Researcher: An exposed strand offers backbone hydrogen bonds, but a binder must also suit the polar, charged and hydrophobic side chains around it. That is the problem posed by this site on a DUF3224 domain-containing protein from Gammaproteobacteria.

The target sequence is: MTLHISGIFQITSWDETTDIQHPDGAKQTSASITQMYSGDLEGVSQPKYIMCYTTDAQAVFCGYENVEVTINGKSGSFVLQHNGKFKQGVAISSFIIVPNSGQGELANIDGKGSFTSGEKGQANYQMEITSL

The starting minibinder, 64 residues long, is: NNNYRIRRVRVSIPASAGDEMMIMLPTITIVRIKFRIEGDRVYITVEIPQLYVERVRRFARRLN

A model of the two together, with the target as the first chain:
């Protein structure tokens, strides 16, 4: 049975280091981020991303996010694997729950989802939970 | 040359001014940027060449 969940997360901190800088403005960076989840997920998370910025003001990124939340009264953690893009002020990501990454009451969690960012460091997320 | 030495600069701005800071920061070389949002303020630390230090400080003052 698939559970559909949604909500908002807020970025609470961002720490980004330039690893490679090109003269034309392209660069590669790494970022450690903290976030606060509300909605059907309630808790916090810590993404770590690698960013590739191109000269046309766009970027692609990937990485892992440790998520520490309560879902349906069950508390625990799991890891998301992200593939995303930043274009015209909007970040989007498709992600999966890394199989077997669940901890605590979420040990059997499995699923996938996406987010779309908006203004002021907030994003709307949605997930399909296939095992909980 | 001291103008190219990397300095750590700390500023804070209203959270509503975050988008304006994001317009300025790409115009300079940044080795590292950290920000933290607390309430209605953003606390920013950047590691940048000395030649950009006063520009960042002046811009942050304008946003307050």
């Amino acid at each position: 049975m698939t559970l559909h969940i949604s909500g908002i997360f807020q970025i609470t901190s961002w720490d980004e280091t330039t690893d490679i800088q090109h003269p034309d403005g392209a660069k590669q960076t790494s970022a450690s981020i903290t976030q606060m989840y509300s909605g059907d997920l309630e808790g916090v998370s810590q993404p770590k991303y690698i960013m590739c910025y191109t000269t046309d003001a766009q970027a692609v990124f990937c990485g892992y996010e440790n998520v520490e939340v309560t879902i349906n009264g069950k508390s625990g953690s799991f890891v998301l694997q992200h593939n995303g893009k930043f274009k015209q002020g909007v970040a989007i990501s498709s992600f999966i729950i890394v199989p077997n990454s669940g901890q605590g009451e979420l040990a059997n969690i499995d699923g996938k989802g996406s987010f779309t960012s908006g203004e002021k460091g907030q994003a709307n997320y949605q997930m399909e939970i296939t095992s909980l | 040359n001291n103008n190219y030495r990397i300095r750590r600069v700390r500023v804070s701005i209203p959270a509503s001014a975050g988008d304006e800071m994001m317009i300025m920061l790409p115009t300079i070389t940044i080795v590292r940027i950290k920000f933290r949002i607390e309430g209605d303020r953003v606390y920013i630390t950047v590691e940048i060449p000395q030649l950009y230090v006063e520009r960042v400080r002046r811009f942050a003052r304008r946003l307050n």

Modeller: Structures here are computed, and every verdict on binding is a prediction from the modelled interface, not a measurement. The binder's second strand pairs with the target from Thr12 to Thr18. Each round compares one replacement with the template, the best design so far.

Researcher: Binder Phe35 rests against target Ile11 and Trp14. Which direction does binding move with isoleucine in its place?

Modeller: Nowhere; predicted binding stays flat. The side-chain packing disappears while the backbone hydrogen bond to Trp14 remains, suggesting that the ring is dispensable.

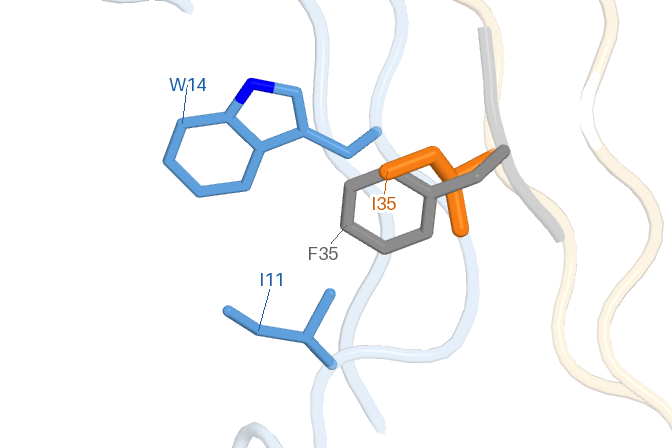
Isoleucine (orange) in place of binder Phe35 (gray), with target Ile11 and Trp14 (blue). These views use one predicted model apiece and draw its polar contacts as dashes; some don't hold up in repeat predictions, and the text doesn't count them.

Researcher: Binder Arg32 forms a salt bridge with target Asp15. Does lysine in its place leave affinity intact?

Modeller: No, predicted affinity drops. Lysine keeps the bridge and adds a hydrogen bond to target Thr17, so the contacts alone don't explain the loss. Arginine's broad guanidinium group may suit the carboxylate better.

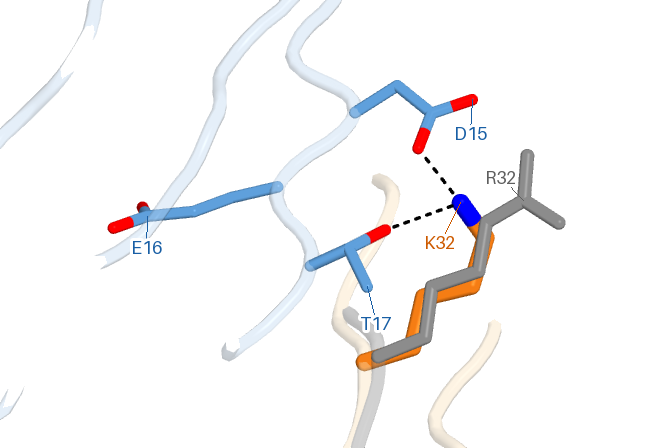
Lysine in place of binder Arg32, with target Asp15, Glu16 and Thr17.

Researcher: Binder Val31 pairs its backbone with target Thr18. Is the variant with threonine in its place a stronger binder than the template?

Modeller: No, it is predicted to be equivalent. The same hydrogen bond forms, probably because threonine has a similar shape and also suits strands.

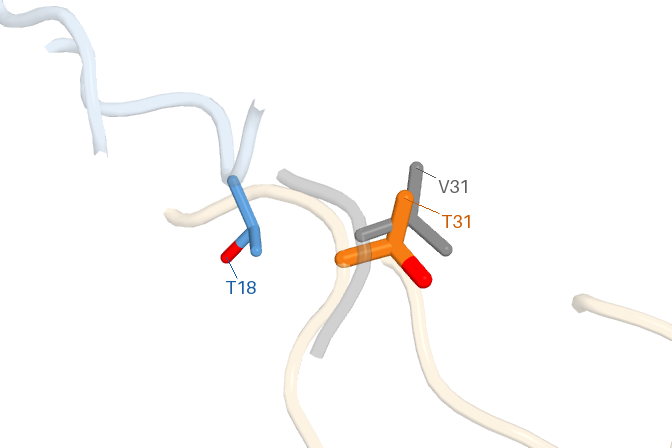
Threonine in place of binder Val31, with target Thr18.

Researcher: Does leucine in place of binder Arg32, the partner of target Asp15, make the association less stable?

Modeller: Yes, the modelled association becomes far less stable. No reliable bound arrangement emerges, so I can't describe new contacts. Leucine cannot form a salt bridge, and the smaller loss with lysine suggests that both charge and shape matter.

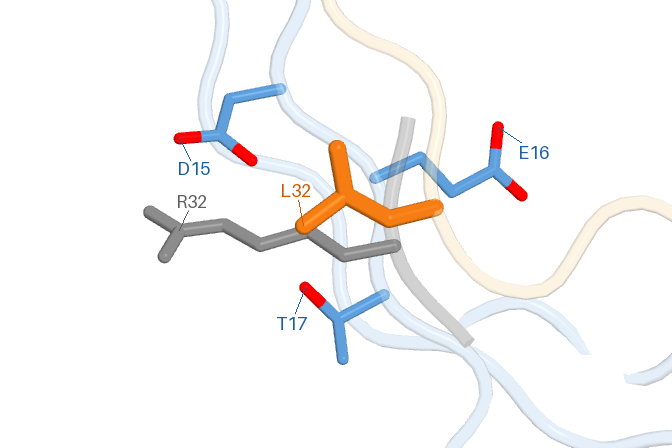
Leucine in place of binder Arg32, with target Asp15, Glu16 and Thr17.

Researcher: Binder Ile37 shares a backbone hydrogen bond with target Thr12. Summarise the binding consequence of leucine in its place.

Modeller: Enhanced binding is predicted, and this becomes the template. Leucine keeps that bond and lies against target Gln10 and Thr12, while binder Asp19 comes near the like-charged target Glu119. Leucine may fit more comfortably than isoleucine, though the new contacts need not be the cause.

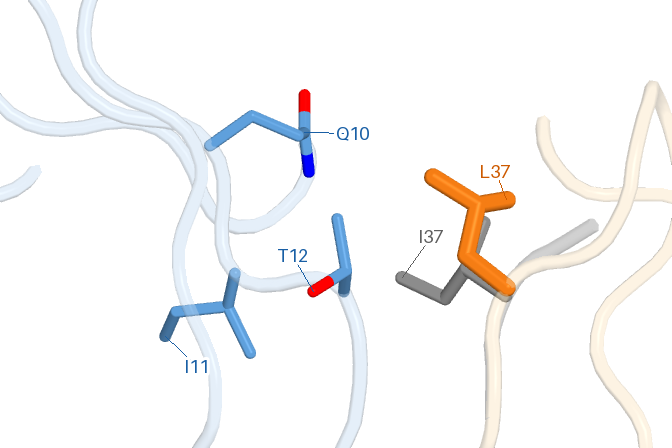
Leucine in place of binder Ile37, with target Gln10, Ile11 and Thr12.

Researcher: Gly18, in the binder's first helix, has no lasting contact with the target. Which way does binding move with tyrosine in its place?

Modeller: Sharply upward in the prediction, so tyrosine is carried forward. It settles against the target loop at Lys120 and Gly121, and binder Asp19 now touches Lys120 too. The ring probably covers surface that glycine cannot reach, and replacing glycine may also steady the helix.

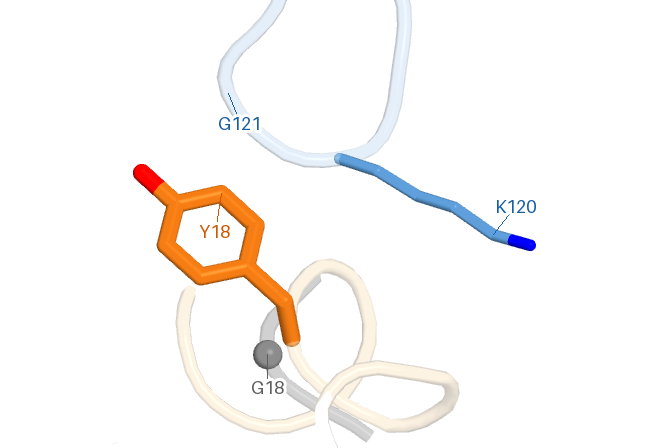
Tyrosine in place of binder Gly18, with target Lys120 and Gly121.

Researcher: Binder Ala15, in the same helix, also lacks a consistent contact. Does leucine in its place leave affinity unchanged?

Modeller: No, predicted affinity actually increases, and Leu15 joins the template. It meets target Lys120, while binder Asp19 loses its packing there. Lysine's long hydrocarbon stem plausibly welcomes a larger hydrophobic neighbour.

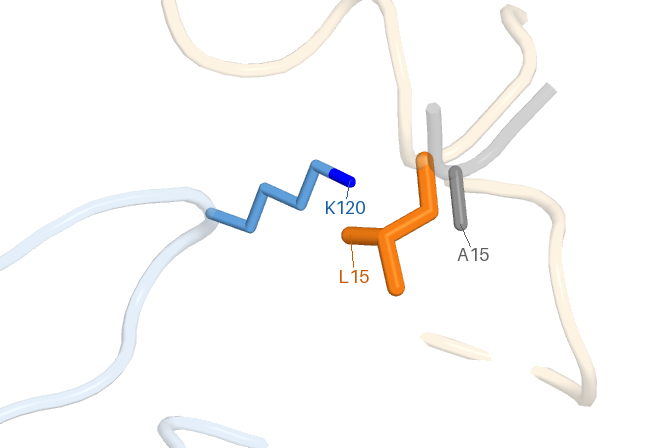
Leucine in place of binder Ala15, with target Lys120.

Researcher: Binder Ser16 only grazes target Lys120. Does glutamine in its place make a stronger binder than the template?

Modeller: No, an equivalent one by prediction. Glutamine's contact is just as marginal, so its extra length seems to offer little.

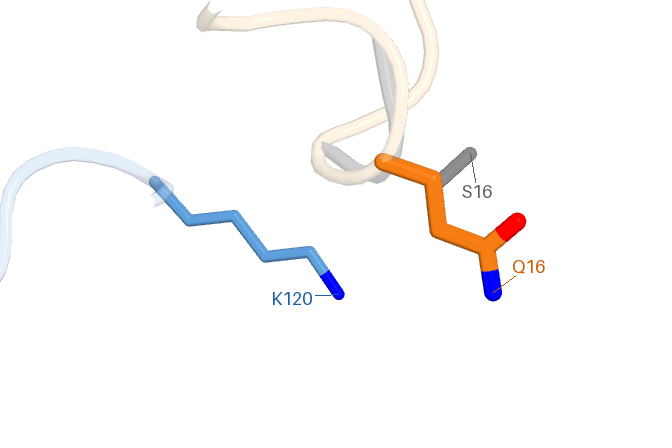
Glutamine in place of binder Ser16, with target Lys120.

Researcher: Arg58, in the binder's second helix, has no regular target partner. Does glutamate in its place make the association less stable?

Modeller: No, computed stability is about the same. Glutamate finds no partner either, so the charge reversal is probably too remote to matter.

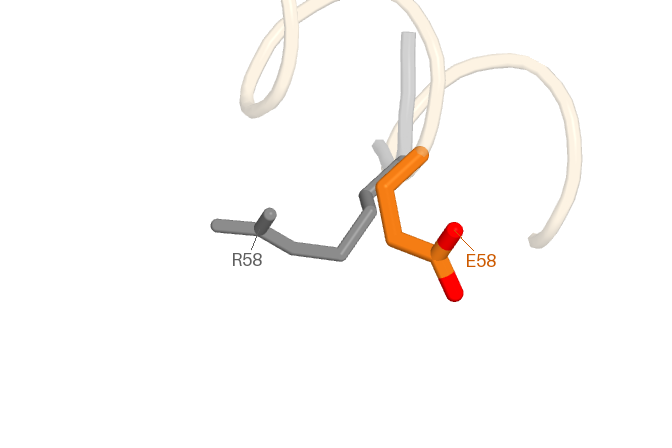
Glutamate in place of binder Arg58, with no target residue near enough to show.

Researcher: Binder Leu15 leans on target Lys120. Summarise the consequence of phenylalanine in its place.

Modeller: Binding is predicted to be unaltered, so leucine stays. The ring also meets Lys120, and binder Asp19 and Arg36 regain packing against target Lys120 and Ser13, respectively. Either hydrophobic side chain appears sufficient.

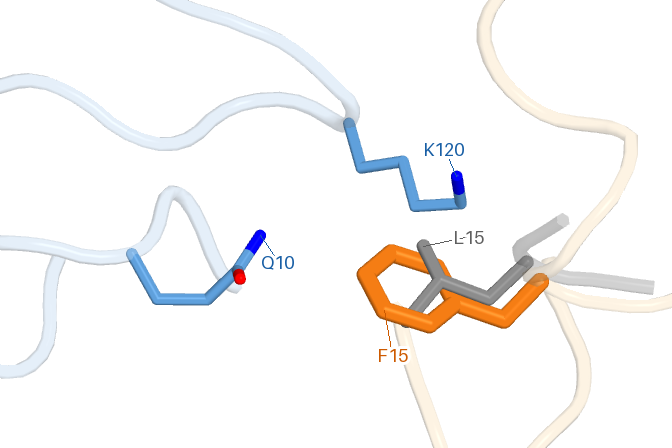
Phenylalanine in place of binder Leu15, with target Gln10 and Lys120.

Researcher: At that same contact with target Lys120, which direction does binding move with isoleucine in place of binder Leu15?

Modeller: It stays level in the prediction. Isoleucine preserves the contact, suggesting that hydrophobic bulk beyond alanine counts for more than exact shape.

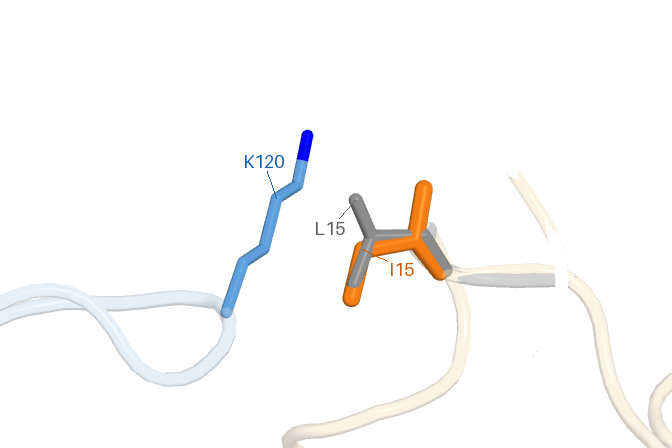
Isoleucine in place of binder Leu15, with target Lys120.

Researcher: On the template's pairing strand, Arg36 just brushes target Thr12 and Ser13. Does glutamine in its place leave affinity intact?

Modeller: Yes, predicted affinity is intact. Glutamine sits against Ser13 without evident benefit, and the positive charge seems unnecessary here.

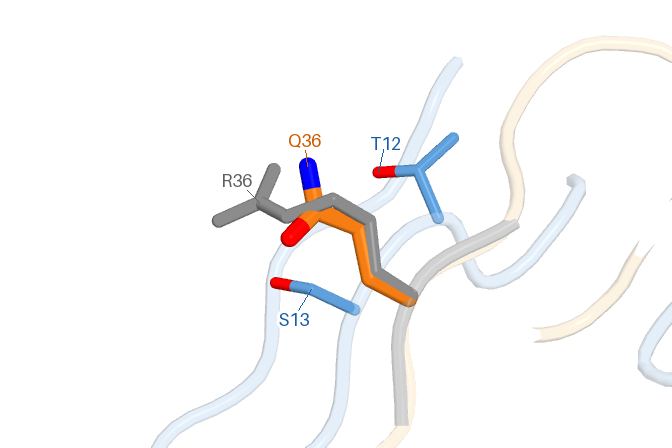
Glutamine in place of binder Arg36, with target Thr12 and Ser13.

Researcher: Binder Leu37 contacts target Gln10 and Thr12. Is the variant with valine in its place stronger than the template?

Modeller: No, it is modelled as equivalent, and leucine remains. Valine loses that packing but keeps the backbone bond, while binder Arg36 settles against target Ser13. Leucine's extra contacts thus seem optional, leaving its advantage over isoleucine unexplained.

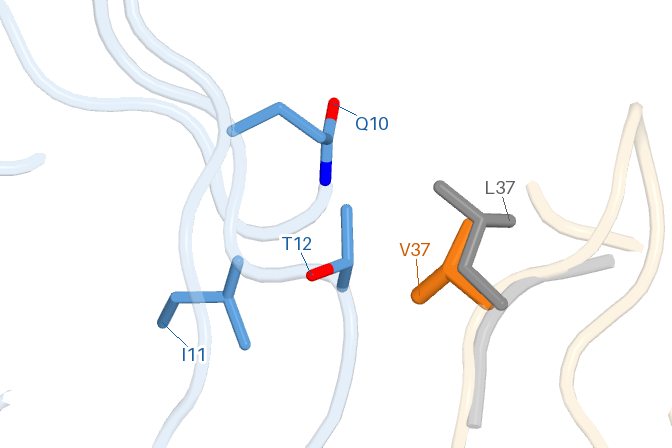
Valine in place of binder Leu37, with target Gln10, Ile11 and Thr12.

Researcher: Does serine in place of binder Arg36, which skims target Thr12 and Ser13, make the association less stable?

Modeller: No, expected stability is about the same. Serine touches both just as lightly, again suggesting that this side chain contributes little.

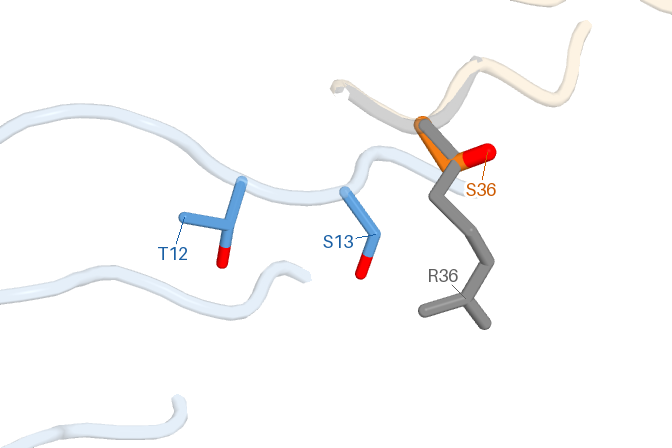
Serine in place of binder Arg36, with target Thr12 and Ser13.

Researcher: Binder Ile33 pairs with target Glu16 through the backbone. Summarise the consequence of valine in its place.

Modeller: Unaltered binding is predicted. The pairing persists, and isoleucine's additional carbon apparently adds little.

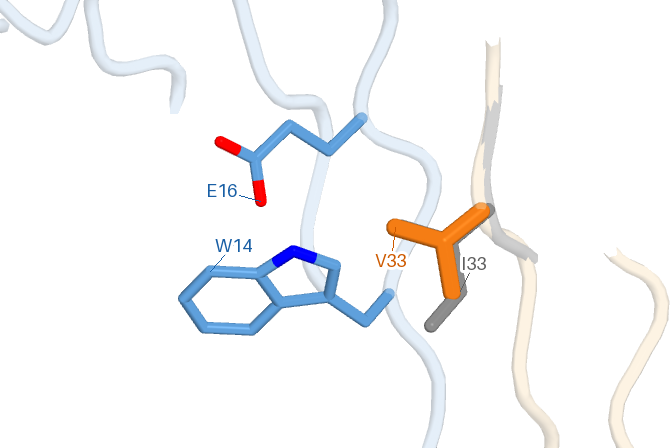
Valine in place of binder Ile33, with target Trp14 and Glu16.

Researcher: At that same backbone link to target Glu16, which way does binding move with tryptophan in place of binder Ile33?

Modeller: Neither way in the prediction, so isoleucine stays. Tryptophan keeps the link, lies against target Trp14 and Glu16, and adds a hydrogen bond to Glu16. Binder Arg32 also meets target Thr17. Since these additions bring no clear gain, this position probably works mainly through its backbone.

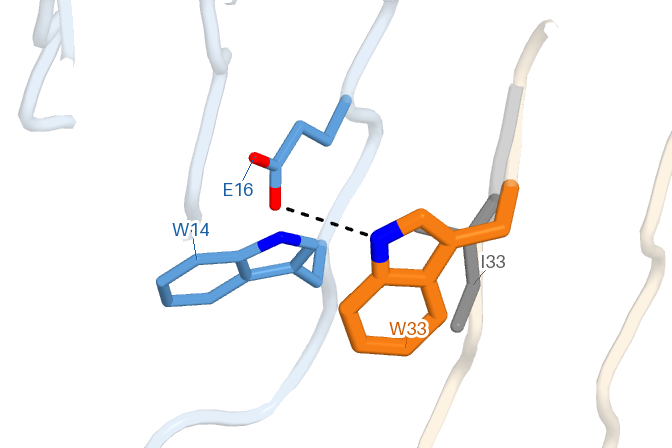
Tryptophan in place of binder Ile33, with target Trp14 and Glu16.

Researcher: Does serine in place of binder Leu37, which rests on target Gln10 and Thr12, leave affinity intact?

Modeller: No, predicted affinity drops steeply. The backbone bond survives, but the side-chain packing goes, as does that of binder Asp19 against target Glu119. Valine also lacks leucine's contacts yet is tolerated, so serine's polarity or smaller size is the likelier problem, perhaps unsettling this part of the strand.

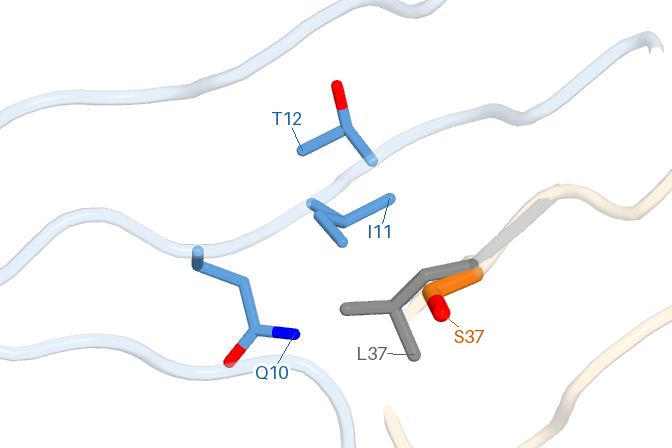
Serine in place of binder Leu37, with target Gln10, Ile11 and Thr12.

Researcher: Which design ranks best overall?

Modeller: The one with leucine in place of Ala15, tyrosine in place of Gly18 and leucine in place of Ile37. It is predicted to bind far better than the start, with a confidently modelled interface.

Its sequence is: NNNYRIRRVRVSIPLSAYDEMMIMLPTITIVRIKFRLEGDRVYITVEIPQLYVERVRRFARRLN

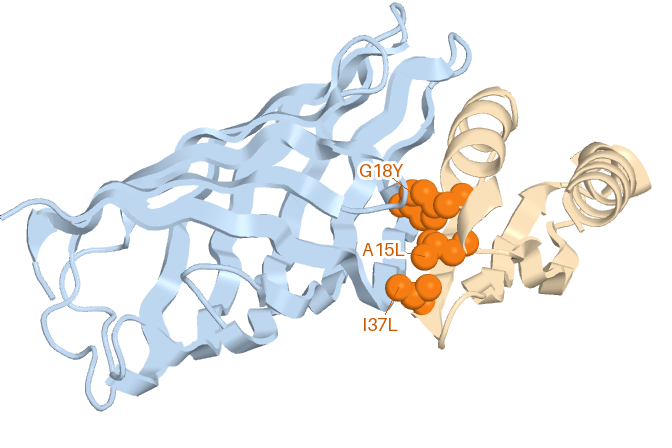
The final complex, with the target pale blue, the binder pale orange and the side chains that differ from the start as orange spheres.

Researcher: What does this target want from a binder?

Modeller: The predictions favor backbone pairing from binder positions 31, 33, 35 and 37 to target Thr18, Glu16, Trp14 and Thr12. Along that strand, they prefer arginine at 32, facing target Asp15, and a hydrophobic residue at 37, with leucine and valine comparable. On the binder's first helix, they favor tyrosine at 18 against target Lys120 and Gly121, and leucine, isoleucine or phenylalanine at 15 against Lys120. Binder Asp19 hydrogen-bonds to that lysine's backbone despite lying near target Glu119, though no replacement tests its value.

Binder positions 16, 31, 33, 35, 36 and 58 tolerate the replacements tried, and extra contacts alone promise no gain. The predictions argue against leaving positions 15 and 18 as alanine and glycine, against lysine at 32, and strongly against leucine at 32 or serine at 37.